Student: This site on the Panacea domain-containing protein from Paracoccaceae mixes aromatic and aliphatic side chains with polar and charged ones. How can a nanobody cover the greasy parts without leaving polar groups buried and unpaired?

The target is: MIQFRFNPVKAAQAVHQMLVWADGTLDFHTLLKAVYFADREMLNKHARPIFGATYRAMNYGPVPLQVYEMLKAEPYWLSEIGADEYPWVRQGSRVSVIRGDNRNPETDHLARIELELLESALNKSRGMTFDQRTRETHGMDWVQGTQRYDERMAYEDMIAPDHPLREELIEDLEAMGPRIVL

The starting nanobody is: QVQLQESGGGLVQAGGSLRLSCAASEHTSDAIFIGWFRQAPGKEREFVAAIILSSGTTYYADSVKGRFTISRDNAKRTQYLQMSSLKPEDTAVYYCAALFRGGGGLLGRPEHYWGQGTQVTVSS

This is the structural model for those sequences.
């Protein structure tokens, strides 16, 4: 199974930047599916994910668990990103930026292509309803994930079945995934 | 609680065909998907085919694509797996499955309901 080392600094920067692009606030479903869309596109086009999150096949589509924990403001991730607080607050199933300097996010851990994919994925996700996002993310990667222990989705299944280098990509990432610095 | 019962398994020669049926004790209209999985001796259970009920979209494992067809008859509360061009590698216990949403909102875990399985054996 392909595995990556999760990069919490990249994830925090991405969430912050997406909130700024969304004029300060997003609901969890829109944001988490944007992350999934961006990661899947990055994997298929550039042979790696953006963050290395663990995806779980939940009721309403794939969930990147570590990103979801950050949206909930879980304290564990603060030490990993070297911060005393997140640049956002949670209210129910929404997150909103803290006003002031936190509206100018640092993105120095995100490559230009990663930012481009995140912006495109966010615009796609925001243009959908909850039901549309759910339907769009109940693909074969999610279906296969539902029957695995802990509903863990496999990165292999996020690679398009007709990807021209699919088998070679899977072999390379199984060998090198844990050592790739994302 | 929905109960699922497979039928139609058996012994068949390579190149042959079988049709598996799965009868449900209750209608499965609230399921996320209905589908088939299989398990060969000494191997993990693997996905074969599914219908996503909200969209009608079908998915097939690469190993069976073009040879197997999943279908559904809502009036009879029955789903089918038509298997053609069978190979010895298709030998397995075939399980019918229905997947429902569990409680817990966005991070709610889906719940499977499984049949008891039906043996398919493909001889050379």

Tutor: We can compare each mutant with the template, the best design so far. All structures and binding effects here are computed, and none is measured. Numbering runs sequentially along each chain, without an antibody scheme.

Student: In the binder's CDR3, L106 touches target H29 and Y60, and H112 touches target T146 and Q147. What about L to D at position 106 with H to W at position 112?

Tutor: The predicted effect is strongly negative. D106 forms a salt bridge with target K72 and a hydrogen bond with Y68, while W112 hydrogen-bonds to target T146. These bonds may not repay lost leucine packing or tryptophan's bulk.

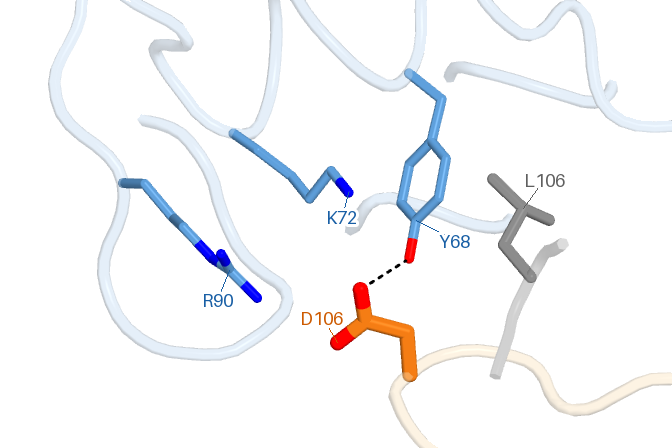
L to D at position 106 near target Y68, K72 and R90, with the old binder overlaid on the new pose (old side chain gray, new orange, target blue). Dashes in these pictures mark polar contacts in a single prediction; only those that persist from model to model count as bonds in the text.

Student: Binder R101 lies against target N59 and Y60, and L107 against target M58, V63 and Y68. What follows from R to K at position 101 and L to F at position 107?

Tutor: A positive predicted effect, so this becomes the template. K101 keeps the same partners, F107 additionally reaches target F28 and L32, and binder L106 trades target H29 for F130. The ring probably fills a hydrophobic pocket better, though either mutation could contribute.

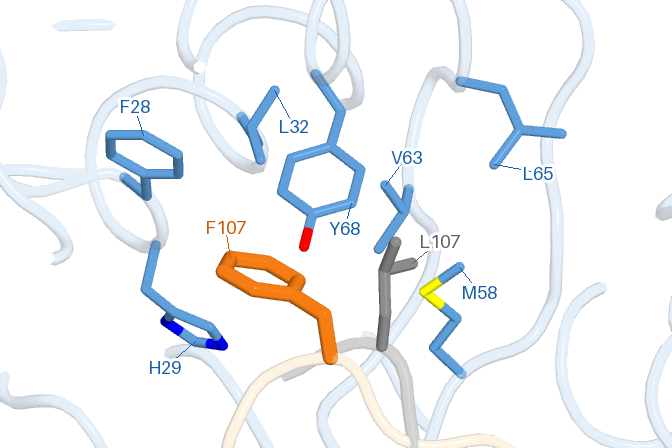
L to F at position 107 among target F28, L32, M58, V63 and Y68.

Student: With F107 in that pocket and L106 on target Y60 and F130, what about L to S at position 106 and F to K at position 107?

Tutor: The predicted effect is negative, and large. No reliable pose emerges, so new contacts are unknown. Burying lysine's charge among nonpolar residues would plausibly be costly.

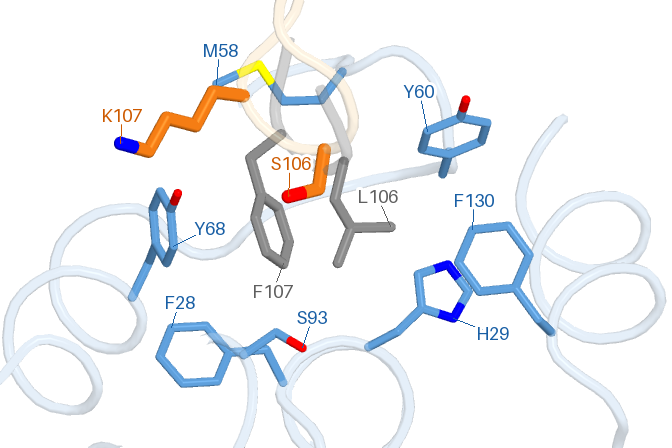
L to S at position 106 and F to K at position 107, with target F28, Y60, Y68 and F130.

Student: Binder A50 only grazes target V143, while K101 meets target N59 and Y60. Suppose we take A to S at position 50 and K to N at position 101?

Tutor: That has a strongly negative predicted effect. S50 remains marginal and N101 hydrogen-bonds to target Y60, but binder G105 loses its backbone bond to target N59. The shorter side chain may support the loop poorly.

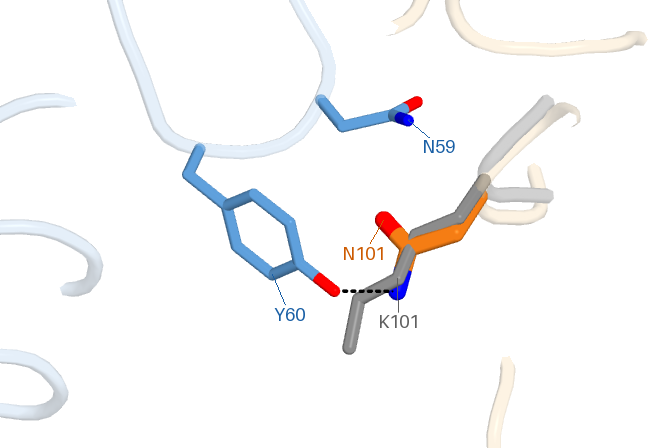
K to N at position 101 beside target N59 and Y60.

Student: G105 makes that bond in the template, and the binder's own Y59 covers target G139 and M140. How about Y to D at position 59 with G to N at position 105?

Tutor: The predicted effect is sharply negative, leaving no trustworthy pose. Losing either the aromatic surface or glycine's flexibility could be responsible.

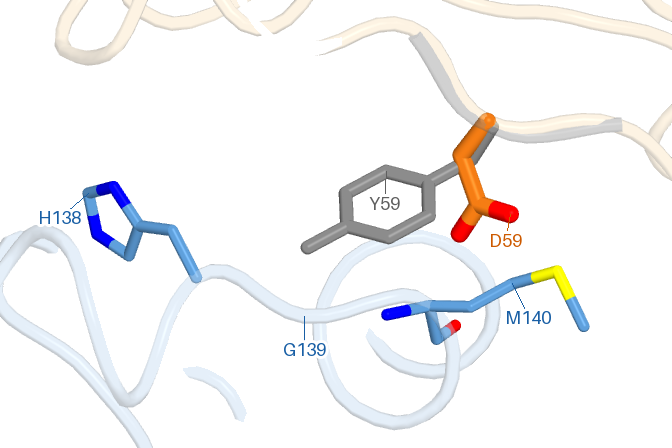
Y to D at position 59, overlaid on the earlier pose near target H138, G139 and M140.

Student: Binder I32 touches target H138 and W142. What if I to L at position 32 accompanies F to N at position 107, the pocket residue?

Tutor: The predicted effect is negative. The new leucine touches target N59 and W142. N107 hydrogen-bonds to target Y68 but abandons the other pocket walls, suggesting that this bond cannot replace the ring's packing.

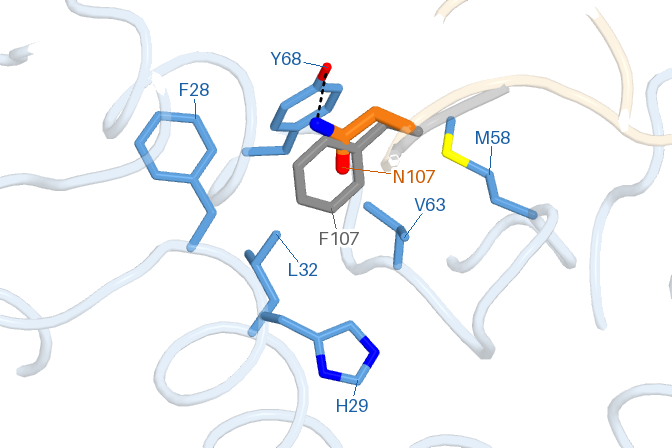
F to N at position 107 among target F28, L32, M58, V63 and Y68.

Student: In CDR2, I52 just brushes target H138 and V143, and S55 hardly reaches target R135. What do I to M at position 52 and S to D at position 55 do?

Tutor: Their predicted effect is positive, and both enter the template. M52 now rests against target H138, and D55 against target R135. Methionine's reach and aspartate's complementary charge may both help, although no salt bridge is evident.

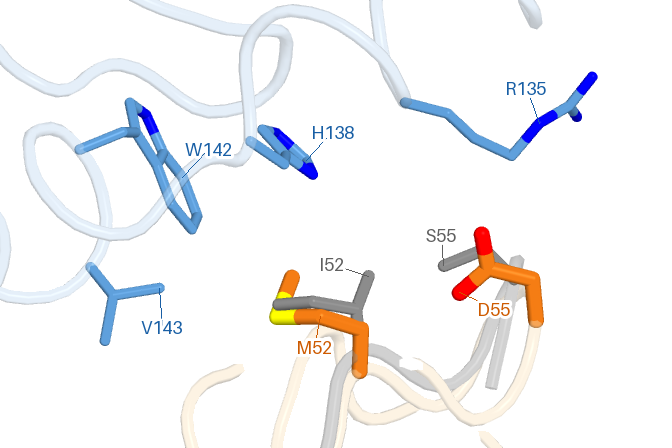
I to M at position 52 and S to D at position 55 near target R135 and H138.

Student: The backbone of binder G102 bonds to target N59, and H112 still touches target T146 and Q147. What about G to T at position 102 with H to W at position 112?

Tutor: A large negative effect is predicted. T102 keeps its bond and W112 adds one to target T146, but binder R45 loses a bond to target Q147, and G108 one to target N59. Both mutants carrying W112 fare badly, which casts suspicion on its bulk without proving it.

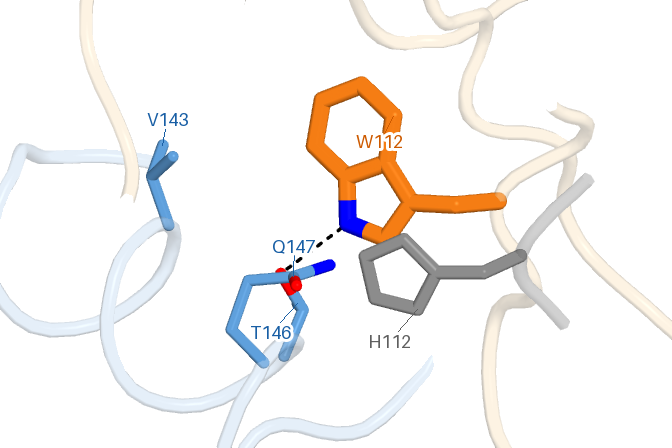
H to W at position 112 beside target V143, T146 and Q147.

Student: Binder I34 has no stable target contact, and L106 now touches only target F130. And I to G at position 34 with L to Q at position 106?

Tutor: The predicted effect comes out negative, although Q106 bonds to the backbone of target H29 and touches Y60 and F130. Binder contacts with target R135 and Q147 are lost elsewhere, perhaps because glycine loosens the nanobody's core.

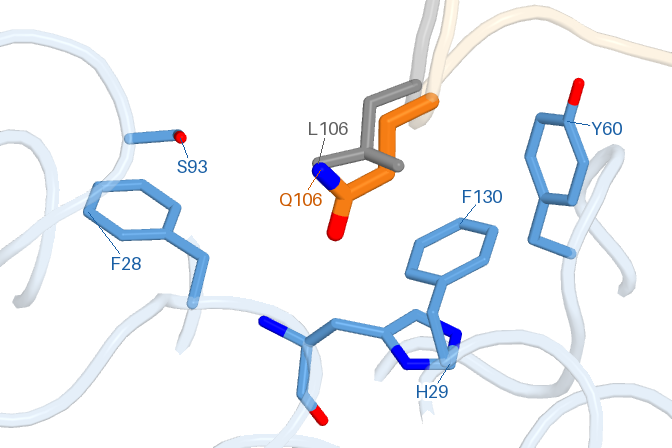
L to Q at position 106 near target H29, Y60 and F130.

Student: Starting again with K101 on target N59 and Y60, and L106 on target F130, what about K to R at position 101 and L to E at position 106?

Tutor: The predicted effect is roughly neutral, so the template stays. R101 bonds to the target backbone at N59, and E106 at H29. These bonds may offset the lost leucine packing.

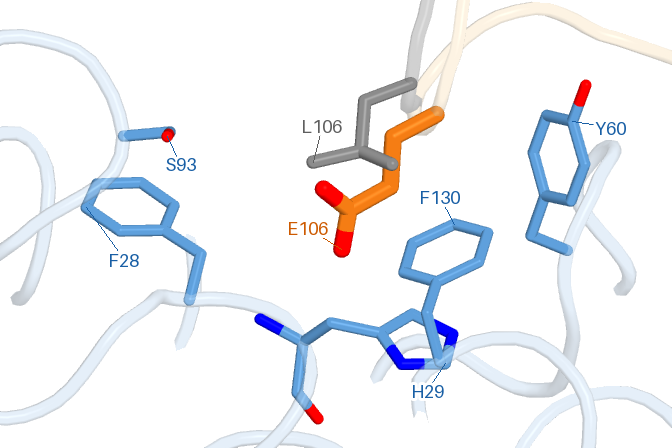
L to E at position 106 near target H29, Y60 and F130.

Student: Binder I32 touches target H138 and W142, while Y59 covers target G139 and M140 and now bonds to the H138 backbone. What of I to A at position 32 and Y to T at position 59?

Tutor: Together their predicted effect is strongly negative. A32 loses steady contact and T59 retains only target M140. Binder E44 gains a salt bridge to target R148, but the smaller side chains probably leave too much surface uncovered.

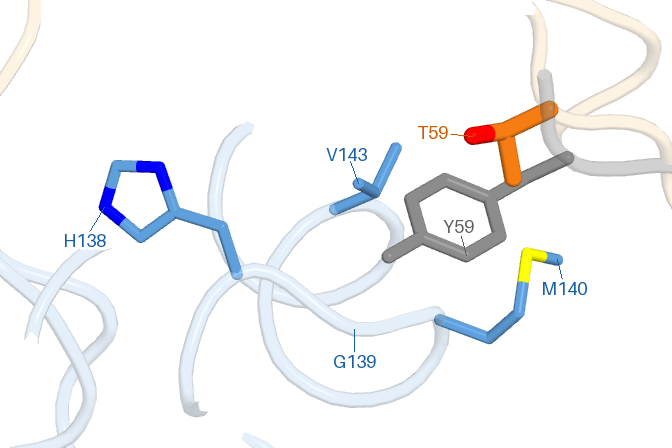
Y to T at position 59 beside target H138, G139 and M140.

Student: Binder F33 sits against target W142 and V143. How does F to W at position 33 fare with L to S at position 106, which replaces the leucine on target F130?

Tutor: The predicted effect is heavily negative. W33 keeps both partners and bonds to target T146, S106 touches target Y60 instead, and binder H112 loses target Q147. Crowding by tryptophan or serine's small surface could explain it.

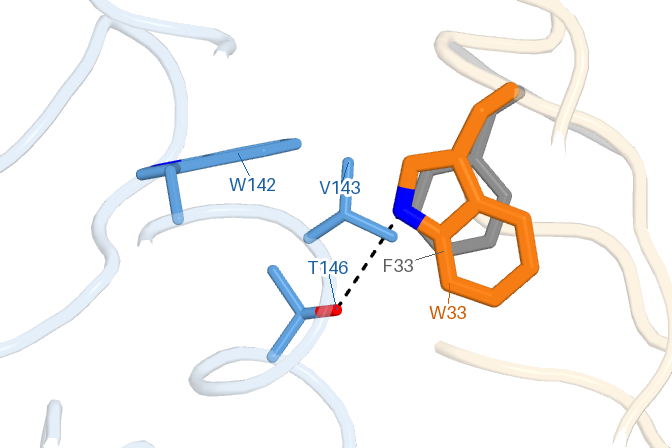
F to W at position 33 beside target W142, V143 and T146.

Student: Next to the pocket-filling F107, binder G108 bonds to both backbone and side chain of target N59. What about F to Y at position 107 and G to R at position 108?

Tutor: Here the predicted effect is negative. Y107 bonds to the backbone of target H29 but loses M58, and R108 keeps only the backbone-to-backbone bond. The hydroxyl may shift the ring, or the loop may need glycine.

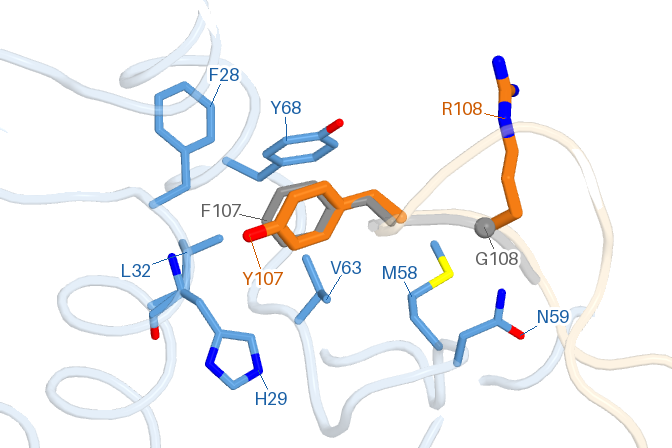
F to Y at position 107 and G to R at position 108 near target H29, M58, N59 and Y68.

Student: Binder G102 and G108 both hold target N59 through their backbones. What happens with G to P at position 102 and G to N at position 108?

Tutor: The predicted effect is strongly negative. P102 makes no lasting contact, and N108 bonds only to the backbone of target N59. Proline lacks an amide hydrogen and restricts the backbone, which may distort this loop.

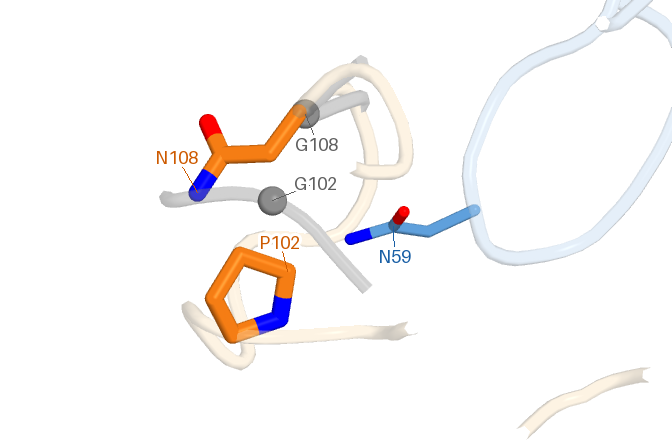
G to P at position 102 and G to N at position 108 around target N59.

Student: Consider Y to L at position 59 and G to L at position 108, replacing the tyrosine on target H138, G139 and M140 and the glycine on target N59.

Tutor: That gives a negative predicted effect. Binder L59 touches only target G139, and L108 loses the bond to the side chain of target N59. Hydrophobicity alone seems a poor substitute for the original shapes.

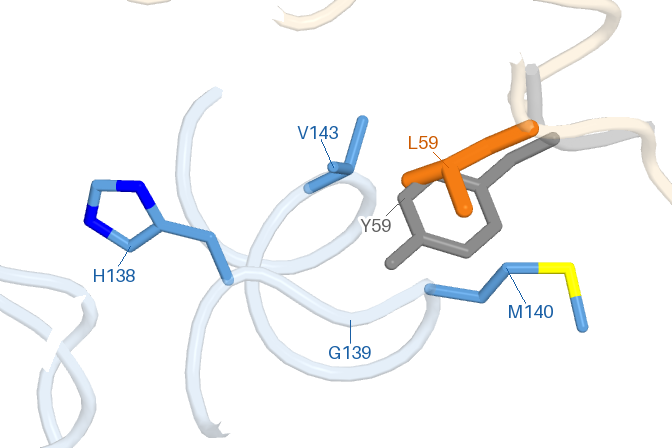
Y to L at position 59 beside target H138, G139 and M140.

Student: Binder P110 leans on target M58, near where G108 holds target N59. What about G to P at position 108 and P to E at position 110?

Tutor: The predicted effect is severely negative, with no dependable pose. Moving proline's rigidity to another position probably disrupts the loop that presents F107.

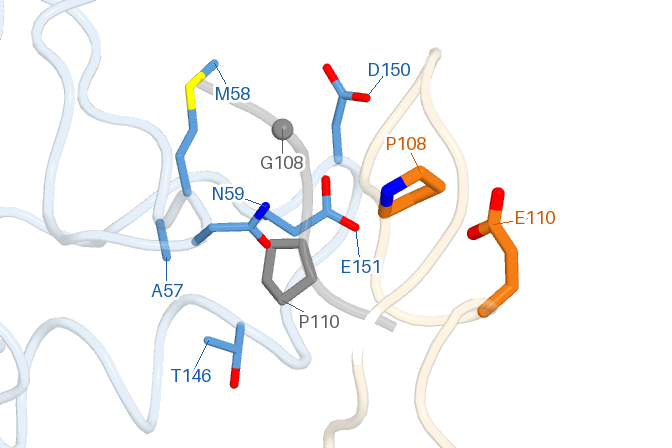
G to P at position 108 and P to E at position 110, overlaid on the earlier pose near target M58, N59 and E151.

Student: With binder F33 on target W142 and V143, and H112 on target T146 and Q147, what follows from F to A at position 33 and H to R at position 112?

Tutor: A negative predicted effect. R112 hydrogen-bonds to target T146, but A33 loses steady contact, and binder R45 and W114 let go of target Q147. The lost packing likely outweighs the new bonds.

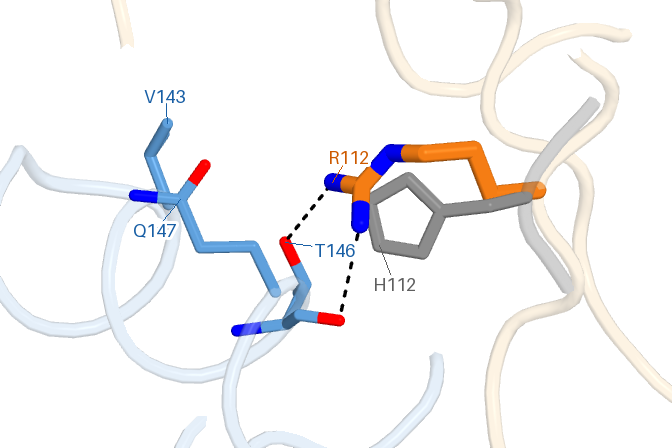
H to R at position 112 beside target V143, T146 and Q147.

Student: Which design is best overall?

Tutor: The template carrying M52, D55, K101 and F107, which is predicted to improve on the start and has a confidently modelled interface: QVQLQESGGGLVQAGGSLRLSCAASEHTSDAIFIGWFRQAPGKEREFVAAIMLSDGTTYYADSVKGRFTISRDNAKRTQYLQMSSLKPEDTAVYYCAALFKGGGGLFGRPEHYWGQGTQVTVSS

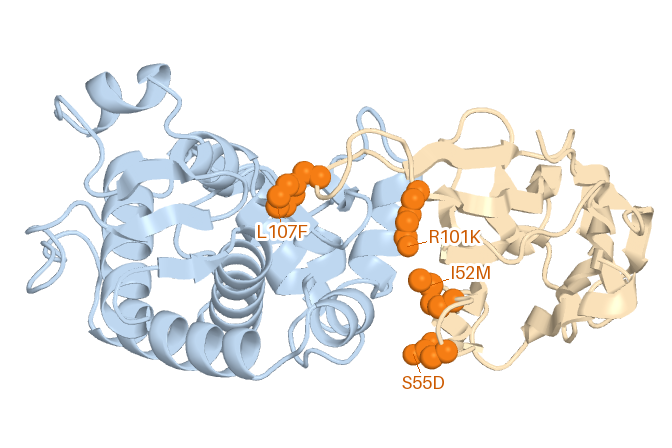
The final complex, with the target pale blue, the binder pale orange and the changed side chains as orange spheres.

Student: So what does this target want from a binder?

Tutor: The predictions favor phenylalanine at binder position 107, in the target pocket of F28, L32, M58, V63 and Y68, with glycines at 102, 105 and 108 whose backbones hold target N59. They favor a long basic residue at 101, binder I32 and F33 against target W142, and tyrosine at 59 over target G139 and M140. Flexible methionine at 52 and acidic aspartate at 55 appear to suit target H138 and R135. Position 106 can accept glutamate, at least alongside R101.

Because the mutations come in pairs, these individual preferences are inferences. Still, the predictions argue against polar residues in the pocket, replacing those glycines, shrinking the aromatic contacts or putting tryptophan at 112, even when the change brings a new hydrogen bond.